# Nanobody substitutions against leptin

The target is leptin from Cypriniformes: MYFPALLYPCILGMLSLVHGIPVHPDRLKNMVKLQADTIILRIKDHNEKLKLYPKLLIGDPELYPEVPADRHIQGLGSIMDTLTIFQKVLQRLPKGHVSQIRSDLSTLLGYLKERTTSMHCILKEPANGRSLDAFLEENATHHITLGYLALDRLKQFMQKLIVNLDQLKSC

The starting nanobody, numbered sequentially along its chain, is: EVQLVESGGGLVQTGDSLRLSCAASGSTRPFNIMAWFRQAPGKQRELVARVDSSLDTDYADFAKVRFTISRDTAKQTVYLQMSSLRPEDTAVYYCAVFRGIPEYWGQGTQVTVSS

Predicted starting complex, target first:
Amino acid sequence: MYFPALLYPCILGMLSLVHGIPVHPDRLKNMVKLQADTIILRIKDHNEKLKLYPKLLIGDPELYPEVPADRHIQGLGSIMDTLTIFQKVLQRLPKGHVSQIRSDLSTLLGYLKERTTSMHCILKEPANGRSLDAFLEENATHHITLGYLALDRLKQFMQKLIVNLDQLKSC
Amino acid sequence: EVQLVESGGGLVQTGDSLRLSCAASGSTRPFNIMAWFRQAPGKQRELVARVDSSLDTDYADFAKVRFTISRDTAKQTVYLQMSSLRPEDTAVYYCAVFRGIPEYWGQGTQVTVSS
């Protein structure tokens, strides 16, 4: 049985992106919040079953700095830079392991990219990811722990994004 | 290379106890986490219990009452004491050790609980 009202804001946002019509800032905030909440819930479901590193990884942002922790949010560019790193990490995990979360993140990045285009943002190219590439090459076979770390830090960033939605108004 | 050798599995009856052991070799540094996972046929691998270098433990809900994890830091060995075994505990039990992101797995030991 469908609940069409739960899909309505996402469908309208996707239609606006396809037709090139700018999404109103208030509607963008709602779309981003809904997507972030969805990502948070899916990460909680995934990670609660593992209970592997609650004390070790959550509390030390200096451990494994290649995966973002405690990043500041200052406009769309900073948000997109951080989410792009997470997307790259998740792409190295087995495709079926986190596939829905990876898809949700891609959708969120799509919203933000359309916003930067409509606002004519001039964004710096992200710093060269050579350090991240080397880290992933060294650690890609550690699927459980790399996945757990990346998802836990992504959840924390989503929680920060939800309380900083005013930052979607600026580049 | 880090190598893990599990032992203590086997065929037992409902209500029996088993103690699993897993010795780690190939590293002199302690592991941050030593853990037991299990995988029943057709099921996904799931955490049973883990213990850290400070001897703090955590358990899956199904294991909290009946299973006890412990480690011997000097021997780099982790144990799982399983009591009041039930047929639904039938699985391959895997030892795993973690040093931050690096993770290492044993080959697994079969535990079969008959009714």
């Amino acid at each position: 049985m469908y609940f069409p009202a739960l899909l309505y804001p996402c469908i309208l946002g996707m239609l606006s992106l396809v037709h090139g019509i700018p999404v109103h800032p208030d509607r963008l905030k709602n779309m981003v919040k809904l997507q972030a909440d969805t990502i948070i819930l899916r990460i909680k479901d995934h990670n609660e079953k593992l209970k592997l590193y609650p004390k070790l990884l959550i509390g030390d942002p200096e451990l494994y700095p290649e995966v973002p922790a405690d990043r500041h949010i200052q406009g769309l560019g900073s948000i997109m830079d951080t989410l792009t790193i997470f997307q790259k990490v998740l792409q190295r995990l087995p495709k079926g392991h986190v596939s829905q979360i990876r898809s949700d993140l891609s959708t969120l990045l799509g919203y933000l990219k359309e916003r930067t285009t409509s606002m004519h943002c001039i964004l710096k190219e992200p710093a060269n990811g050579r350090s991240l590439d080397a880290f992933l090459e060294e650690n890609a076979t550690h699927h459980i722990t790399l996945g757990y770390l990346a998802l836990d830090r992504l959840k924390q960033f989503m929680q920060k994004l939800i309380v900083n939605l005013d930052q979607l108004k600026s580049c | 290379e880090v190598q893990l050798v599990e032992s203590g599995g086997g065929l037992v009856q409902t209500g029996d106890s088993l103690r699993l052991s897993c010795a780690a070799s190939g590293s002199t540094r302690p592991f941050n986490i030593m853990a037991w996972f299990r995988q029943a046929p057709g099921k996904q691998r799931e955490l049973v219990a883990r213990v850290d270098s400070s001897l703090d433990t955590d358990y899956a809900d199904f294991a909290k009452v009946r299973f006890t994890i412990s480690r011997d830091t000097a021997k780099q060995t982790v144990y799982l004491q399983m009591s009041s075994l039930r047929p639904e505990d039938t699985a391959v039990y895997y030892c795993a050790v973690f040093r931050g992101i690096p993770e290492y797995w044993g080959q697994g030991t079969q535990v079969t609980v008959s009714s």

All structures here are predicted, and every verdict on binding comes from scoring those models, not from measurement.

## Round 1: I101L and E103L

What happens when the binder's CDR3 residues Ile101 and Glu103 both become leucine? Ile101 rests against leptin's Tyr64, Phe135, Asn139, His142 and Leu149, and its backbone hydrogen-bonds to Tyr64 and Thr145. Glu103 hydrogen-bonds to leptin's Thr145 and the backbone of Ile144 and Thr145, while its own backbone bonds to His142.

The predicted effect is strongly negative, and the variant cannot be placed reliably. Leucine cannot replace glutamate's side-chain hydrogen bonds and branches differently from isoleucine, so either change could be responsible.

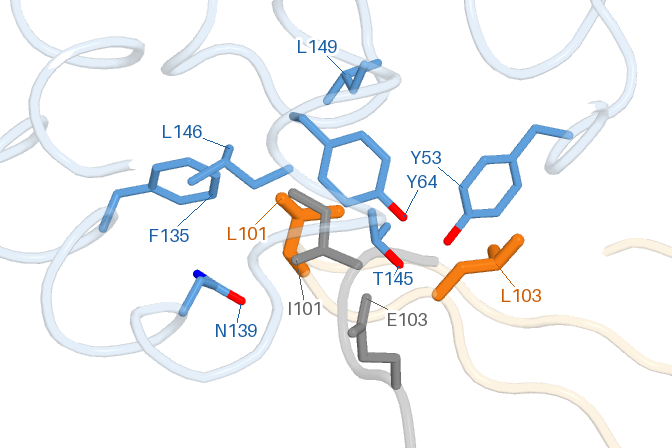
I101L and E103L near leptin's Tyr64, Asn139 and Thr145, with old side chains gray, new ones orange and target residues blue. Only one of the repeated predictions is pictured each time, with dashes for its possible hydrogen bonds; the description keeps to bonds found in a majority of the models.

## Round 2: I101L and E103Q

What if Ile101, beside leptin's Tyr64, again becomes leucine, while the hydrogen-bonding Glu103 becomes glutamine?

This variant is far inferior by the score, with no dependable binding position. Glutamine keeps glutamate's length and polarity but lacks the charge that suits backbone NH groups. That may matter, although I101L could explain both losses so far.

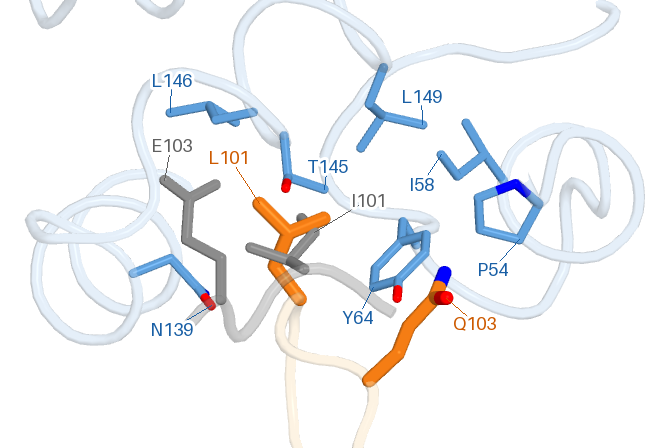
I101L and E103Q with leptin's Tyr64, Asn139 and Thr145.

## Round 3: F98Y and R99N

How does the binder respond to tyrosine at 98 and asparagine at 99? In CDR3, Phe98 leans on leptin's Thr145, while Arg99 has no consistent partner.

Predicted binding is much weaker, and the arrangement of the complex becomes uncertain. The added hydroxyl may be hard to accommodate, or Arg99 may support the loop; the pair does not separate these possibilities.

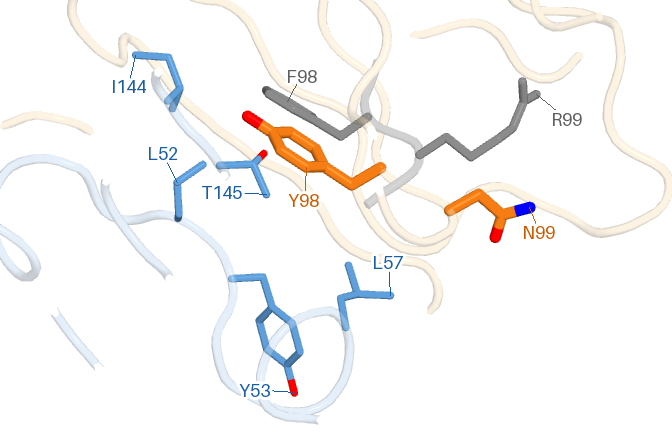
F98Y and R99N with leptin's Tyr53, Ile144 and Thr145.

## Round 4: F98P

What does proline alone do in place of Phe98, the ring against leptin's Thr145?

It brings a large predicted loss and leaves the docking unresolved. Proline removes both the aromatic ring and a backbone NH, and it restricts the chain, so packing and loop shape may both suffer.

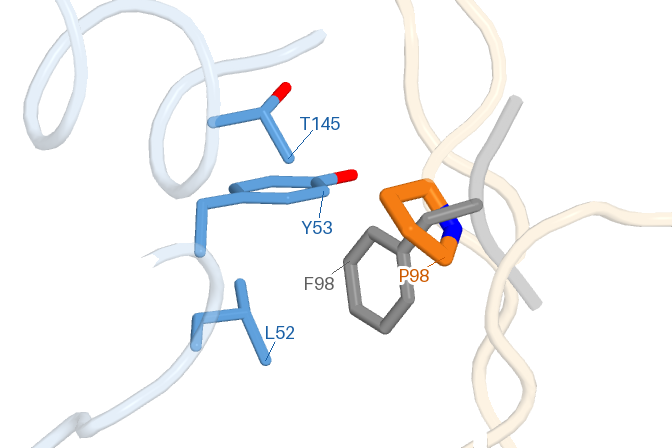
F98P laid onto the earlier design's pose, near leptin's Leu52, Tyr53 and Thr145.

## Round 5: Y59R and F98S

Suppose the binder's Tyr59 becomes arginine and Phe98 becomes serine: what follows? Tyr59, in CDR2, only grazes leptin's Lys51, while Phe98 meets Thr145.

The pair is much inferior by the score and has no trustworthy placement. Serine gives up most of the ring's nonpolar surface, and arginine may bring positive charge near leptin's lysine. Either could contribute.

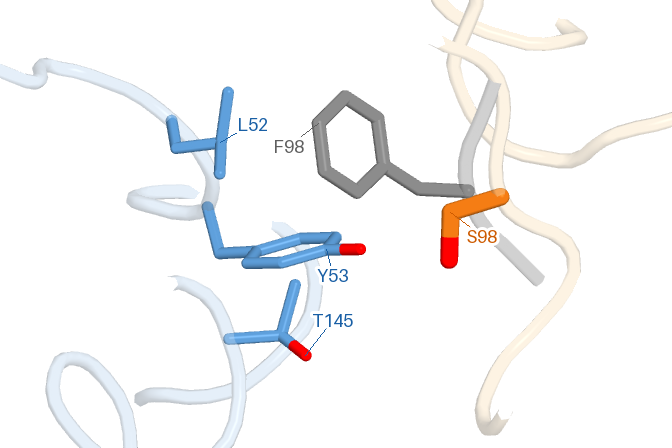
F98S laid onto the earlier design's pose, with leptin's Leu52, Tyr53 and Thr145.

## Round 6: F98M and I101F

What comes of removing a ring at the binder's position 98 and adding one at 101? Methionine replaces Phe98 next to leptin's Thr145, and phenylalanine replaces Ile101 among Tyr64, Phe135 and Asn139.

A large predicted loss follows, without a settled complex. Both positions stay hydrophobic, which suggests that shape matters at one or both.

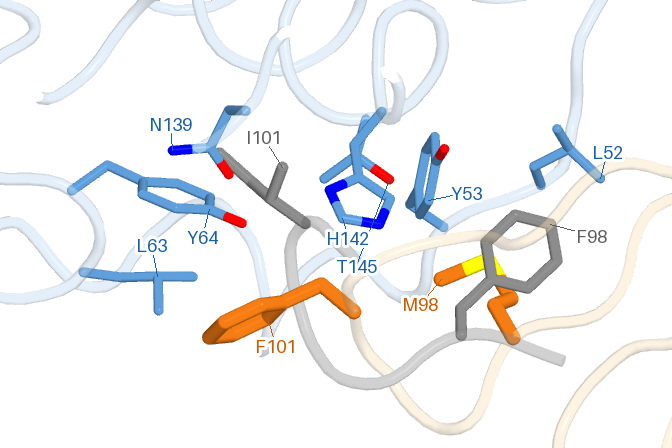
F98M and I101F with leptin's Tyr53, Tyr64, Asn139 and Thr145.

## Round 7: I33R and E103L

How does arginine at the binder's position 33 combine with leucine at 103? Ile33, in CDR1, brushes leptin's Leu52, and Glu103 bonds to the stretch from His142 to Thr145.

The predicted effect is heavily negative, and the binder's position is unclear. Losing Glu103 now accompanies a loss even with Ile101 intact. Its hydrogen bonds are a plausible reason, though the long, charged Arg33 could also interfere.

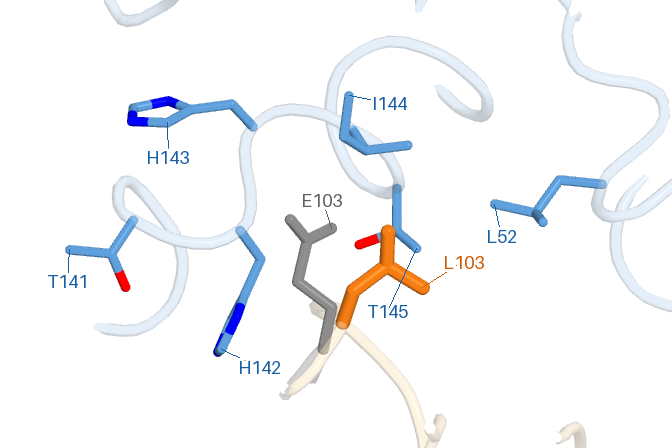
E103L laid onto the earlier design's pose, beside leptin's His142, Ile144 and Thr145.

## Round 8: R99V and G100Y

What about valine for Arg99 and tyrosine for Gly100 in CDR3? The arginine makes no regular contact with leptin, and the glycine lightly touches its Tyr64 and Thr145.

Predicted binding is weaker, by less than in earlier rounds, though the placement is again unreliable. The sparse contacts do not explain this. Glycine permits backbone angles that tyrosine resists, so the loop's turn may be disturbed.

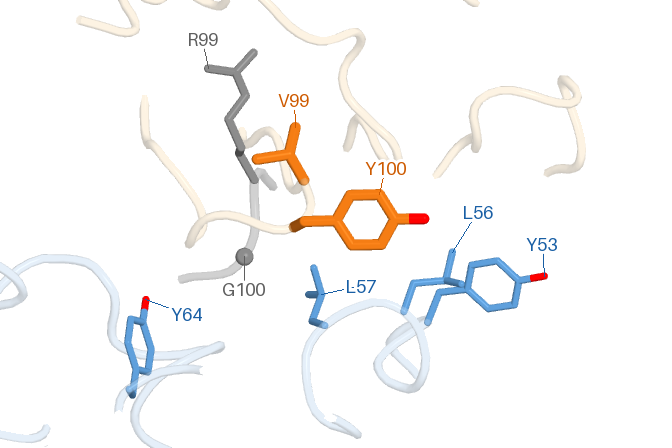
R99V and G100Y with leptin's Tyr53, Leu56, Leu57 and Tyr64.

## Round 9: P102D

What does aspartate do in place of Pro102, a CDR3 residue that skims leptin's Tyr64 and His142?

The score is essentially unchanged, so the starting sequence remains the working design. Asp102 only grazes leptin's His142. The binder's Ile101 gains a backbone hydrogen bond to that histidine but stops packing against it, Phe135 and Leu149. These shifts may cancel, and proline's rigidity appears dispensable here.

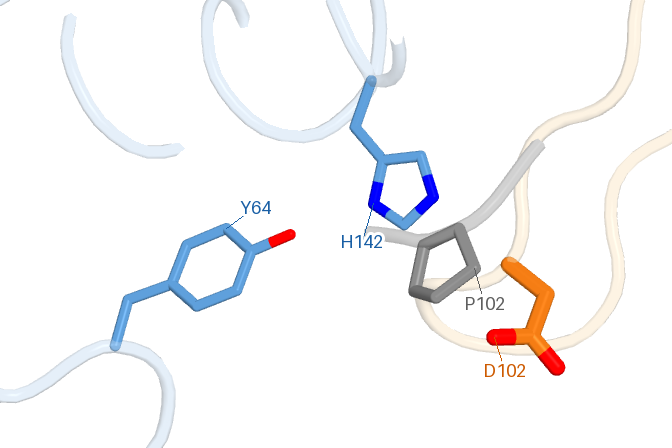
P102D with leptin's Tyr64 and His142.

## Round 10: F98L

How does leucine compare with the binder's Phe98 against leptin's Thr145?

Predicted binding is far weaker, with no reliable docked arrangement. Because this substitution comes alone, it shows that hydrophobicity is not enough here. Every replacement at 98 has accompanied a large loss, suggesting a close requirement for phenylalanine's size and flat, nonpolar ring.

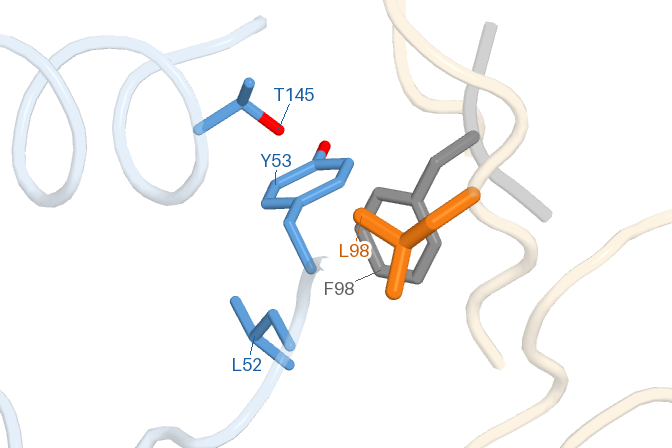
F98L with leptin's Leu52, Tyr53 and Thr145.

## Round 11: I101W and E103S

What results from tryptophan at the binder's position 101 and serine at 103? Ile101 nestles by leptin's Tyr64 and Asn139, and Glu103 reaches the backbone of Ile144 and Thr145.

The result is a steep predicted loss and an uncertain complex. Tryptophan may be too bulky and serine too short to reach those partners, but their effects cannot be separated.

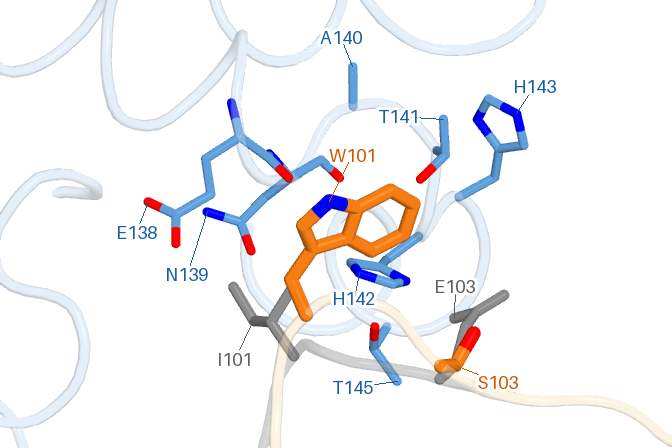
I101W and E103S laid onto the earlier design's pose, with leptin's Asn139, His142 and Thr145.

## Round 12: I101Y

And what does tyrosine alone do at the binder's Ile101, between leptin's Tyr64, Phe135 and Leu149?

It is far inferior by the score, and no placement is convincing. A change at 101 can therefore cause a large loss by itself. The site probably suits isoleucine's compact shape, and a misfit could also displace the backbone hydrogen bonds.

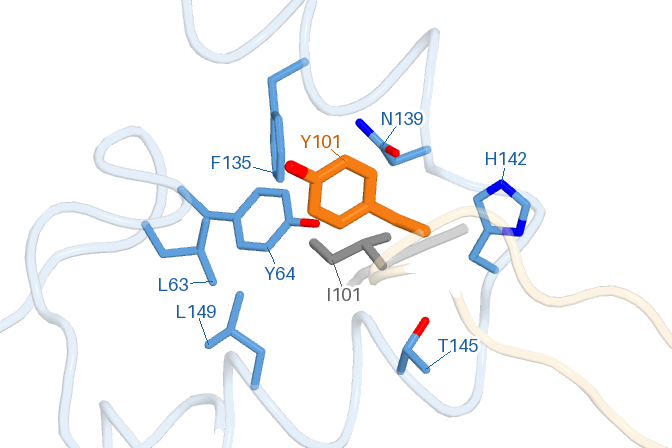
I101Y laid onto the earlier design's pose, among leptin's Tyr64, Phe135, Asn139 and Leu149.

## Round 13: I33T and P102K

What happens with threonine at the binder's position 33 and lysine at 102? Ile33 has only slight contact with leptin's Leu52, as does Pro102 with Tyr64 and His142.

There is a clear predicted gain, and this variant becomes the working design. Lys102 forms a salt bridge with leptin's Glu138, hydrogen-bonds to Asn139 and lies against His142. Thr33 brushes leptin's Leu52, Tyr53 and Pro54, while the binder's Ile101 trades packing on His142 and Leu149 for Leu146.

Lysine's reach and positive charge offer a likely reason, since the short, negative aspartate made no such bonds. Neither substitution is tested alone, however, so the credit belongs to the pair.

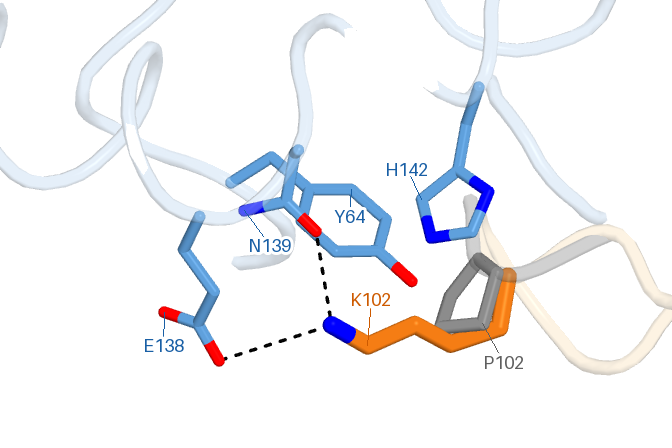
P102K with leptin's Tyr64, Glu138, Asn139 and His142.

## Round 14: N32T and I101R

How does the new working design take threonine at 32 and arginine at 101? Its Asn32, in CDR1, touches leptin's Leu57. Ile101 now sits against leptin's Tyr64, Thr145 and Leu146, keeping its backbone hydrogen bonds.

The predicted effect is sharply negative, with the docking in doubt, and both substitutions are dropped. A long, charged side chain probably fits this largely nonpolar site poorly, although Thr32 may contribute.

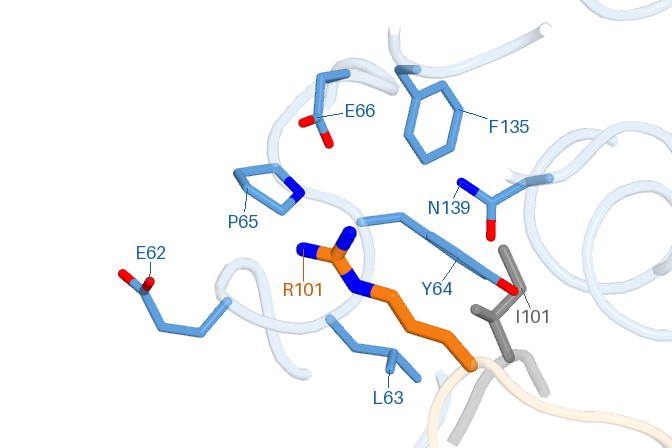
I101R with leptin's Glu62, Tyr64, Phe135 and Asn139.

## Round 15: R50L

What does leucine do in place of Arg50, a CDR2 residue lying against leptin's Leu52?

It is far superior by the score and is carried forward. Leu50 settles against leptin's Lys55 and Leu56. The binder's Asp58 gains packing and a salt bridge with Lys55, and its framework Leu47 meets leptin's Tyr53, which Phe98 no longer touches.

Leucine suits both leptin's Leu56 and the hydrocarbon stem of Lys55. Removing a positive charge near that lysine may also make it easier for Asp58 to pair with it.

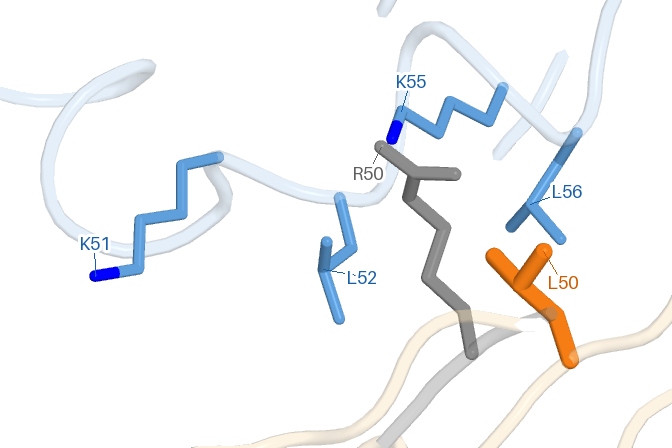
R50L with leptin's Lys51, Leu52, Lys55 and Leu56.

## What this leptin wants from a binder

The best design carries I33T, P102K and R50L. Its predicted binding is much stronger than that of the start, and its interface is modelled with confidence.

Its sequence is: EVQLVESGGGLVQTGDSLRLSCAASGSTRPFNTMAWFRQAPGKQRELVALVDSSLDTDYADFAKVRFTISRDTAKQTVYLQMSSLRPEDTAVYYCAVFRGIKEYWGQGTQVTVSS

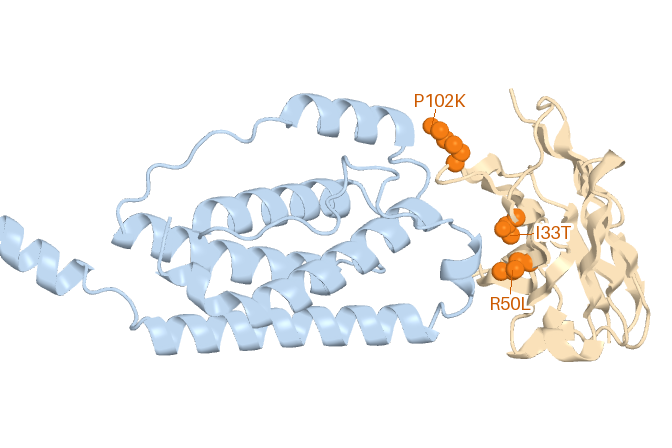
The whole final complex, with leptin pale blue, the binder pale orange and the side chains that differ from the start as orange spheres.

In CDR3, the predictions favor keeping the nonpolar ring of Phe98 against leptin's Leu56 and Thr145, and the compact Ile101 against Tyr64, Thr145 and Leu146. They also favor an acidic Glu103 bonded to leptin's His142 to Thr145 stretch, though it is never changed alone. Position 102 is more tolerant, and a long, positive side chain there reaches leptin's Glu138 and Asn139.

Along leptin's Lys51 to Leu56, they favor nonpolar packing flanked by acids. The binder's Leu47 and Leu50 supply the packing, while its Asp58 and Asp61 pair with leptin's Lys55 and Lys51, respectively. The small, polar Thr33 now hydrogen-bonds to the backbone of leptin's Lys55. The framework's Phe37 and Trp105 add hydrophobic contact with leptin's Ile144.

The predictions argue against arginine at the binder's position 50, replacing Phe98, or putting a ring at 101. On evidence from pairs only, they also discourage leucine or arginine at 101, giving up Glu103, and altering Arg99 or Gly100.